# Reviewing a minibinder interface with Protease I

This site on Protease I posed a problem of mixed chemistry. Exposed aromatic and aliphatic side chains lay among charged ones, so a binder had to cover greasy surface while accommodating groups that are costly to remove from water. The starting minibinder had 71 residues and faced the site with two helices and their connecting loop. All structures and outcomes here were computed predictions, not laboratory measurements.

Target sequence: MTTSLAHKRVAILATNGFEQSELFHPLNALKEANVKVDIISLEKGSIKGWDEDNWGESIKVDLTLQEAKSENYDALVLPGGLFNPDTLRTSNAAIAFIKDFFADEKQRPVAAVCHGPWLLIEAGIVKGRNLTSYPSIQTDLRNAGANWQDAQVLIDGQIITSRNPDDLPAFSEQIIKALSA

Starting binder, the first incumbent: SPPPTLKEATRRMMDAMNDFLNKVPAYSPAGREGLDKFYALSAFLQENGGEGFEEAAEEFEADLARLVAEQ

In silico complex, binder last:
Amino acid sequence: MTTSLAHKRVAILATNGFEQSELFHPLNALKEANVKVDIISLEKGSIKGWDEDNWGESIKVDLTLQEAKSENYDALVLPGGLFNPDTLRTSNAAIAFIKDFFADEKQRPVAAVCHGPWLLIEAGIVKGRNLTSYPSIQTDLRNAGANWQDAQVLIDGQIITSRNPDDLPAFSEQIIKALSA
Amino acid sequence: SPPPTLKEATRRMMDAMNDFLNKVPAYSPAGREGLDKFYALSAFLQENGGEGFEEAAEEFEADLARLVAEQ
């Protein structure tokens, strides 16, 4: 028996330089599951993706971090790229928004892929956690106290992590599964 | 020879940066400098396409190699 997800809302937090597939794959999977999705970013307007095949598509920002309220969302998705998470991890507003998902007992899913787990380091919630990421940032995660593993997808409580675009089917599937629980 | 496609240029930049980060943590002064140089090359590619990219990429790769050596 499938559970209706039409009442669920998910935040995708990203800025310029997001890896295009890592935003659009989960976005499309969530939309196909009838989940409402908001693109949250630093500023109004559009953000431009990073694309291996071309200079990326832009996507409109639904809400800025000043406008968004974390309590309105059932899950958080953090795409990678390089510039995107590197920029966001310097934003107090971005980090506060992420921390809110860990500040209560709701256990709302937080999913990060590729370099997105840098944001989890800044949120201060990786120590002792079993996580994966793009392999080149494993040292940053281990230095922050994470148990980094090379896996297609890892789930540790509310945290879902994956490595790269090849992992996106598994990544998106686990997000949907967590929302259905 | 013709300038690289955006796909070829992007792959070259990303491969070099990922190899660098395997050797230099992003949470270090050398890591920060390498990331900033990557962003400069990315901006160059966006402004110029493939024109002049090979020379800019070689300079970038040499800078990354220097940063690794200074560890």

## The loop and its neighbours around target Trp118

Under a mutation putting histidine in place of Leu35, the binder's predicted affinity moved sharply downward. Leucine, on the second helix, had rested against target Leu82 and Trp118, whereas the mutant could not be placed reliably. A polar ring probably suited this hydrophobic patch poorly.

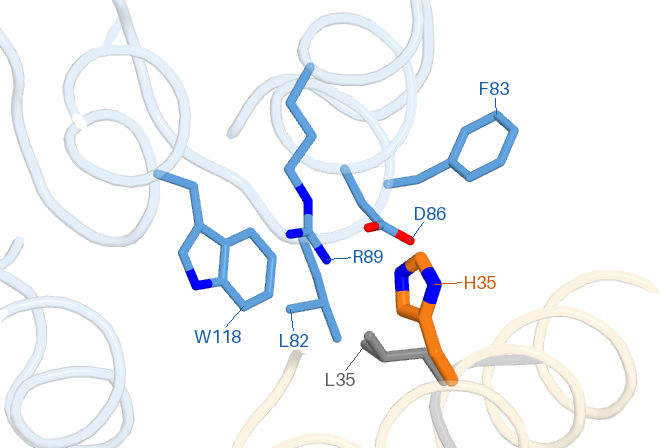
Histidine (orange) in place of Leu35 (gray), overlaid on the incumbent's pose, with target Leu82, Phe83 and Trp118 among the residues in blue. Each close-up shows one of several predicted models, with close polar atoms joined by dashes; the text goes by what most predictions agree on, which may be fewer bonds.

Asparagine in place of Tyr27, with phenylalanine in place of Leu45, appeared to impair modelled binding. The loop tyrosine had lain against target Arg89, Ile121, Glu122 and Asp140, hydrogen bonding to the charged ones. Asparagine scarcely reached them, and binder Pro25 left target Thr139, although binder Phe38 gained target Phe83. Neither residue at position 45 made a lasting contact, so the missing ring was the likelier cause.

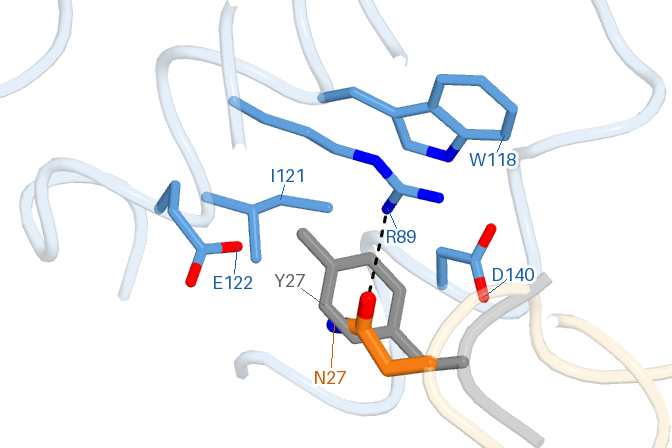
Asparagine in place of Tyr27, near target Arg89, Ile121, Glu122 and Asp140.

Predicted binding strength for the mutant with isoleucine in place of Ala26 seemed far lower than for the incumbent. This loop alanine had touched target Trp118 while its backbone hydrogen bonded to target Asp140. No dependable complex emerged with isoleucine, suggesting too little room for a branched side chain.

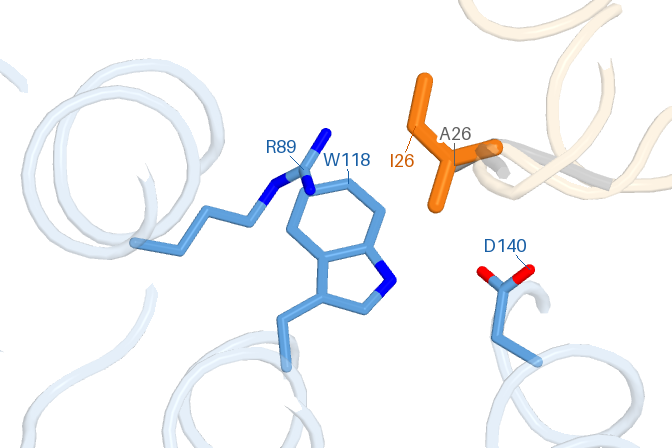
Isoleucine in place of Ala26, near target Arg89, Trp118 and Asp140.

## The helices over target Trp50 and Phe83

The computed consequence of asparagine in place of Thr10 and leucine in place of Phe38 was greatly strengthened binding. On the first helix, threonine had simply leaned on target Trp50. Asparagine kept that contact, reached target Asp53, and hydrogen bonded to its backbone and to target Asn54, as an amide is well equipped to do. On the second helix, leucine covered target Leu82 and Phe83, where phenylalanine had met only Leu82. Binder Pro25 and Leu35 lost target Thr139 and Leu82, respectively. Either mutation could have driven the gain, and both passed into the new incumbent.

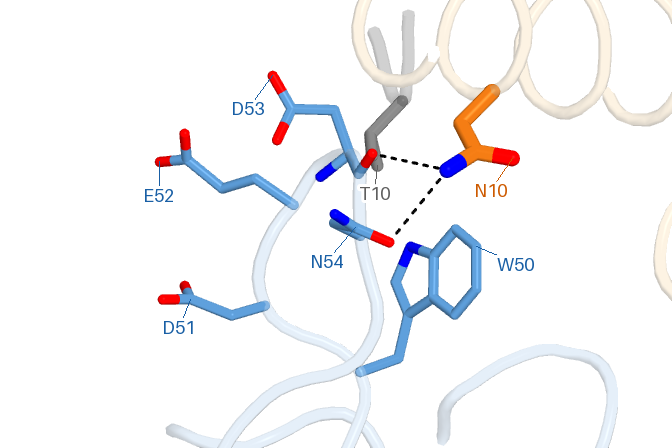
Asparagine in place of Thr10, near target Trp50, Asp53 and Asn54.

Calculations indicated that serine in place of Met13 favored complex formation. Methionine, on the first helix, had touched target Trp50, while serine had no stable partner. However, binder Leu6, Met14 and Pro25 picked up target Asn54, Phe83 and Thr139, respectively, as binder Tyr27 lost a recently acquired hydrogen bond to the backbone of target Trp118. The smaller residue may have let the helix settle differently. This mutant became the incumbent.

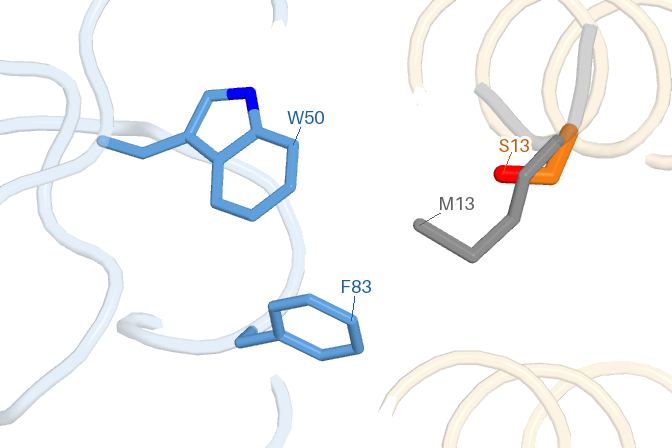
Serine in place of Met13, near target Trp50 and Phe83.

## The polar margins and the hydrophobic centre

With serine in place of Ala26 and tryptophan in place of Tyr27, the binder was predicted to grip the target about the same. Serine retained alanine's contacts and added hydrogen bonds to target Arg89 and Asp140. Tryptophan lay against target Arg89 and Glu122 but lacked tyrosine's hydrogen bonds. Gains and losses may have cancelled, and neither mutation was kept.

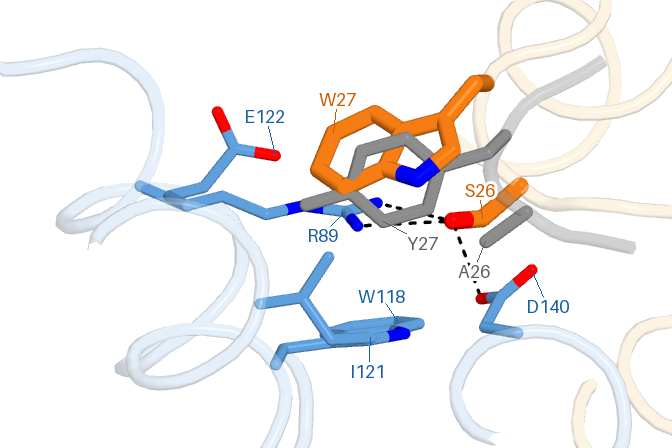
Serine in place of Ala26 and tryptophan in place of Tyr27, near target Arg89, Trp118, Glu122 and Asp140.

Under the mutation to serine in place of Gln46, computed affinity did not move appreciably, and the incumbent stayed. Glutamine, on the second helix, had only grazed target Trp55, whereas serine hydrogen bonded to it. Such a peripheral bond may have been worth little more than the bonds to water it replaced.

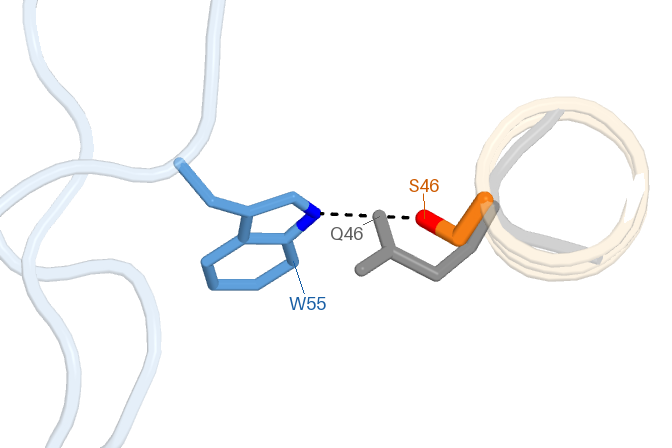
Serine in place of Gln46, beside target Trp55.

Tryptophan in place of both Met14 and Leu35 appeared to impair predicted binding severely. Methionine had spanned target Trp50, Leu82 and Phe83, but its replacement met only Leu82. At position 35, tryptophan added target Leu82 and Asp86 to the Trp118 contact. Meanwhile, binder Asn10 lost its bond to target Asn54, and binder Met17 left target Leu82. The bulky rings perhaps displaced the first helix, though their effects could not be separated.

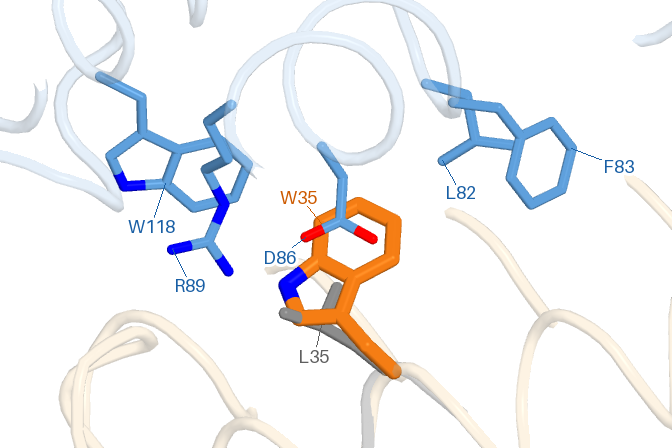
Tryptophan in place of Leu35, near target Leu82, Asp86 and Trp118.

Modelled binding strength with isoleucine in place of Leu6 and phenylalanine in place of Tyr39 seemed level with the incumbent, which was retained. Leucine had rested on target Asn54, which isoleucine merely brushed. On the second helix, phenylalanine stayed against target Phe83 and Asp86 but gave up tyrosine's hydrogen bonds to target Asp86 and Thr87. The ring therefore seemed to matter more than its hydroxyl.

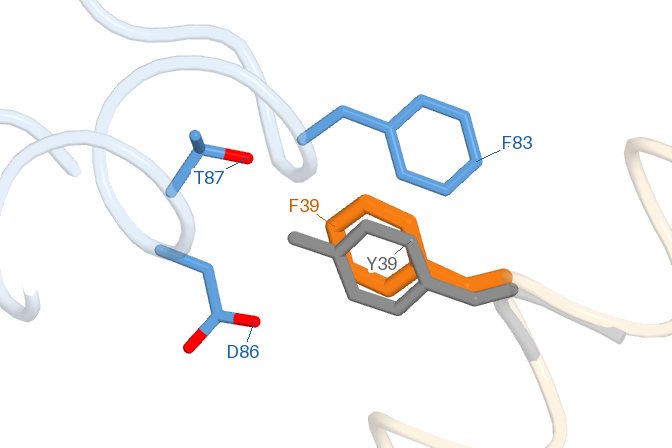
Phenylalanine in place of Tyr39, near target Phe83, Asp86 and Thr87.

The predicted consequence of glutamate in place of Arg11 was much weakened binding. Arginine, on the first helix, had lain against target Asp53, and glutamate set a like charge beside that carboxylate. Repulsion plausibly explained the wider losses, which included binder Leu6 on target Asn54 and the packing of binder Asn10 against Asp53.

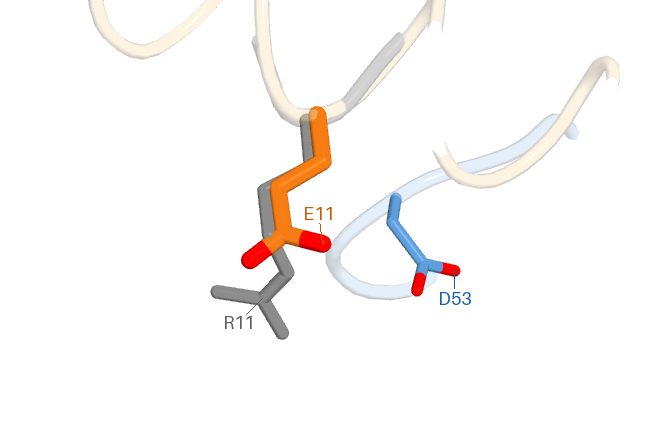
Glutamate in place of Arg11, beside target Asp53.

## The loop and second helix around target Arg89

Calculations indicated that histidine in place of Pro25, with arginine in place of Leu35, strongly disfavored complex formation. Proline had contacted target Thr139 and leucine target Trp118, but the mutant had no well-defined bound position. Arginine brought charge to a hydrophobic patch near target Arg89, a plausible liability given the earlier histidine at position 35, although losing the loop's rigid proline could also have contributed.

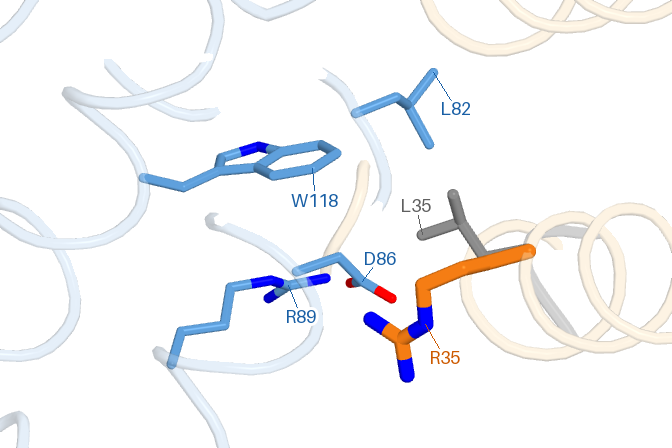
Arginine in place of Leu35, overlaid on the incumbent's pose near target Leu82, Arg89 and Trp118.

With tryptophan in place of Tyr27, this time alone, the binder was expected to grip about as well as before. The indole covered tyrosine's partners, added target Trp118 and hydrogen bonded to target Glu122, though the bonds to target Arg89 and Asp140 disappeared. Either large aromatic residue apparently served where asparagine had fallen short. Tyrosine remained in the incumbent.

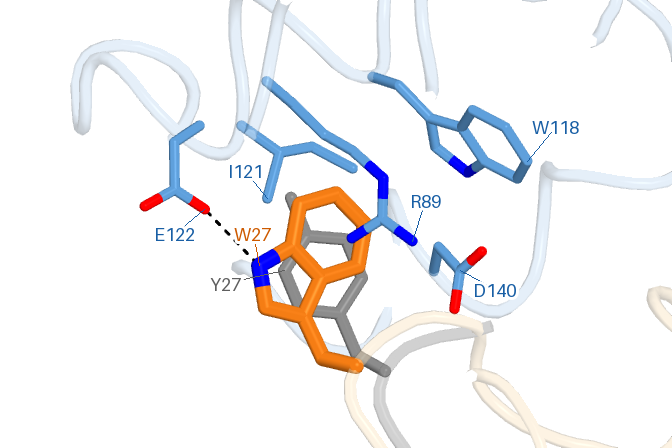
Tryptophan in place of Tyr27, near target Arg89, Trp118, Ile121 and Glu122.

Under the combination of glutamate in place of Ala26 and serine in place of Arg32, predicted affinity fell steeply. Alanine had fitted against target Trp118 and Asp140, and arginine had formed a salt bridge with target Asp86 despite lying near target Arg89. The mutant yielded no trustworthy arrangement. A larger, acidic residue beside Asp140, removal of the salt bridge, or both could have been responsible.

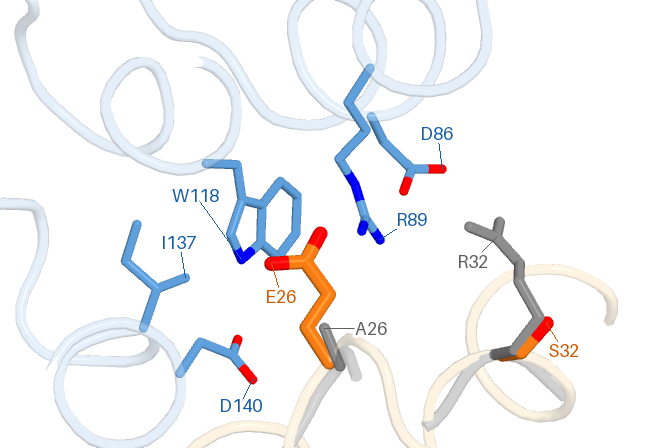
Glutamate in place of Ala26 and serine in place of Arg32, overlaid on the incumbent's pose near target Asp86, Arg89, Trp118 and Asp140.

## The surface from target Leu82 to Asn54

Tyrosine in place of Leu6, with serine in place of Met14, appeared to impair computed binding greatly. Leucine had met target Asn54 and methionine had bridged target Trp50, Leu82 and Phe83, but the mutant's placement was uncertain. Serine was probably too short and polar to cover that cluster, although the tyrosine could not be cleared of blame.

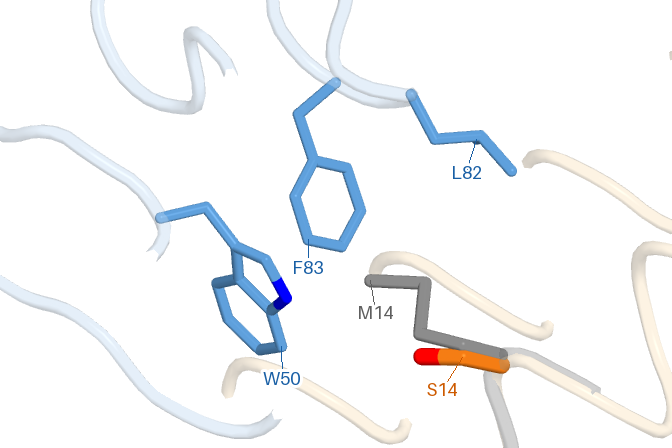
Serine in place of Met14, overlaid on the incumbent's pose near target Trp50, Leu82 and Phe83.

Predicted binding strength with arginine in place of Leu38 seemed far below the incumbent's. Leucine had nestled against target Leu82 and Phe83, and with arginine no convincing complex was found. Both phenylalanine and leucine had been accommodated here, which pointed to the cost of burying a charge.

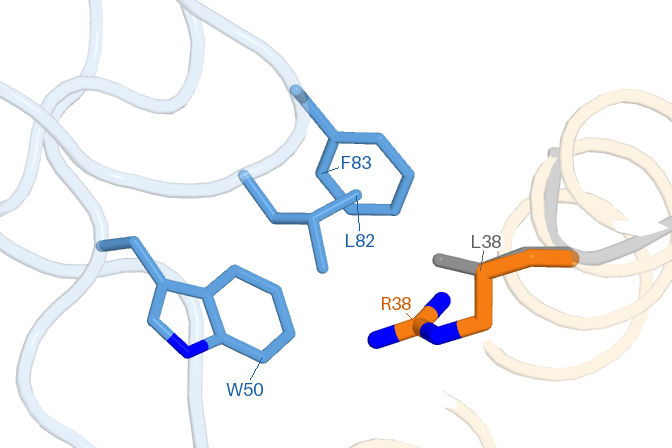
Arginine in place of Leu38, overlaid on the incumbent's pose near target Trp50, Leu82 and Phe83.

The modelled consequence of leucine in place of Asn10 was weakened binding. Leucine still touched target Asp53 but lost target Trp50 and the hydrogen bonds to Asp53 and Asn54. Binder Leu6 and Met14 also slipped off target Asn54 and Phe83, respectively. Since leucine and asparagine are similar in shape, the polar amide probably made the difference.

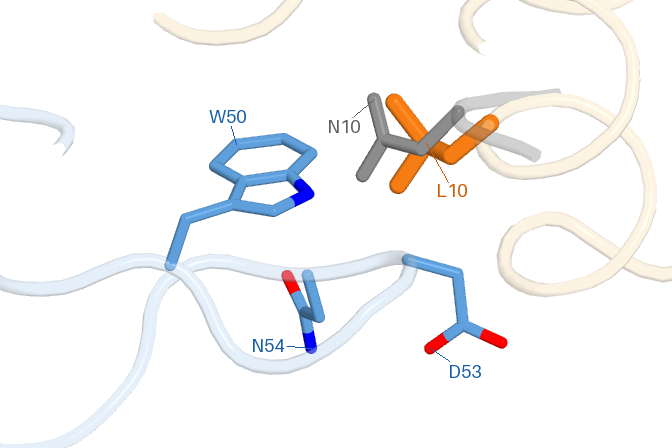
Leucine in place of Asn10, near target Trp50, Asp53 and Asn54.

## The interface as a whole

The best design carried asparagine in place of Thr10, serine in place of Met13 and leucine in place of Phe38. It was predicted to bind far better than the start, with a confidently modelled interface.

Final sequence: SPPPTLKEANRRSMDAMNDFLNKVPAYSPAGREGLDKLYALSAFLQENGGEGFEEAAEEFEADLARLVAEQ

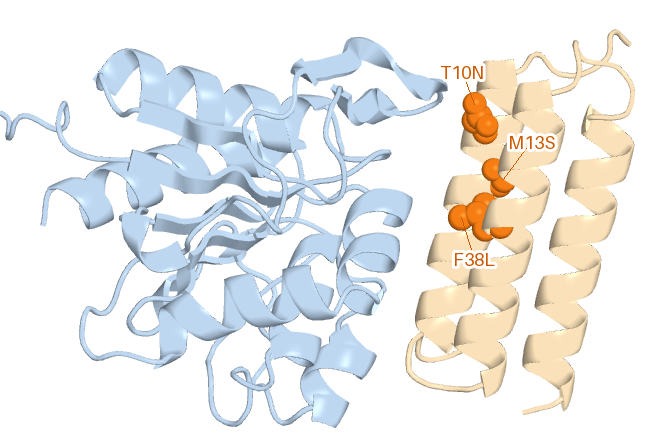
The final complex, with the target pale blue, the binder pale orange and side chains that differ from the start as orange spheres.

The predictions favored medium-sized hydrophobic side chains at the centre: binder Met14 and Leu38 over target Leu82 and Phe83, and binder Leu35 on target Trp118. In the binder's loop, they favored a small residue at 26 and a large aromatic one at 27. On the first helix, they preferred an amide at 10 and arginine over glutamate at 11, both facing target Asp53, and serine over methionine at 13. The binder's hydroxyl at 39 seemed dispensable, and an extra hydrogen bond at 46 brought no evident gain.

The clearest things to avoid in the binder, according to the predictions, were polar or charged residues at 35 and 38, bulk at 26 and an acid at 11. Paired mutations also argued, less conclusively, against tryptophan at 14 and 35, serine at 14, a short side chain at 27 and removal of Arg32.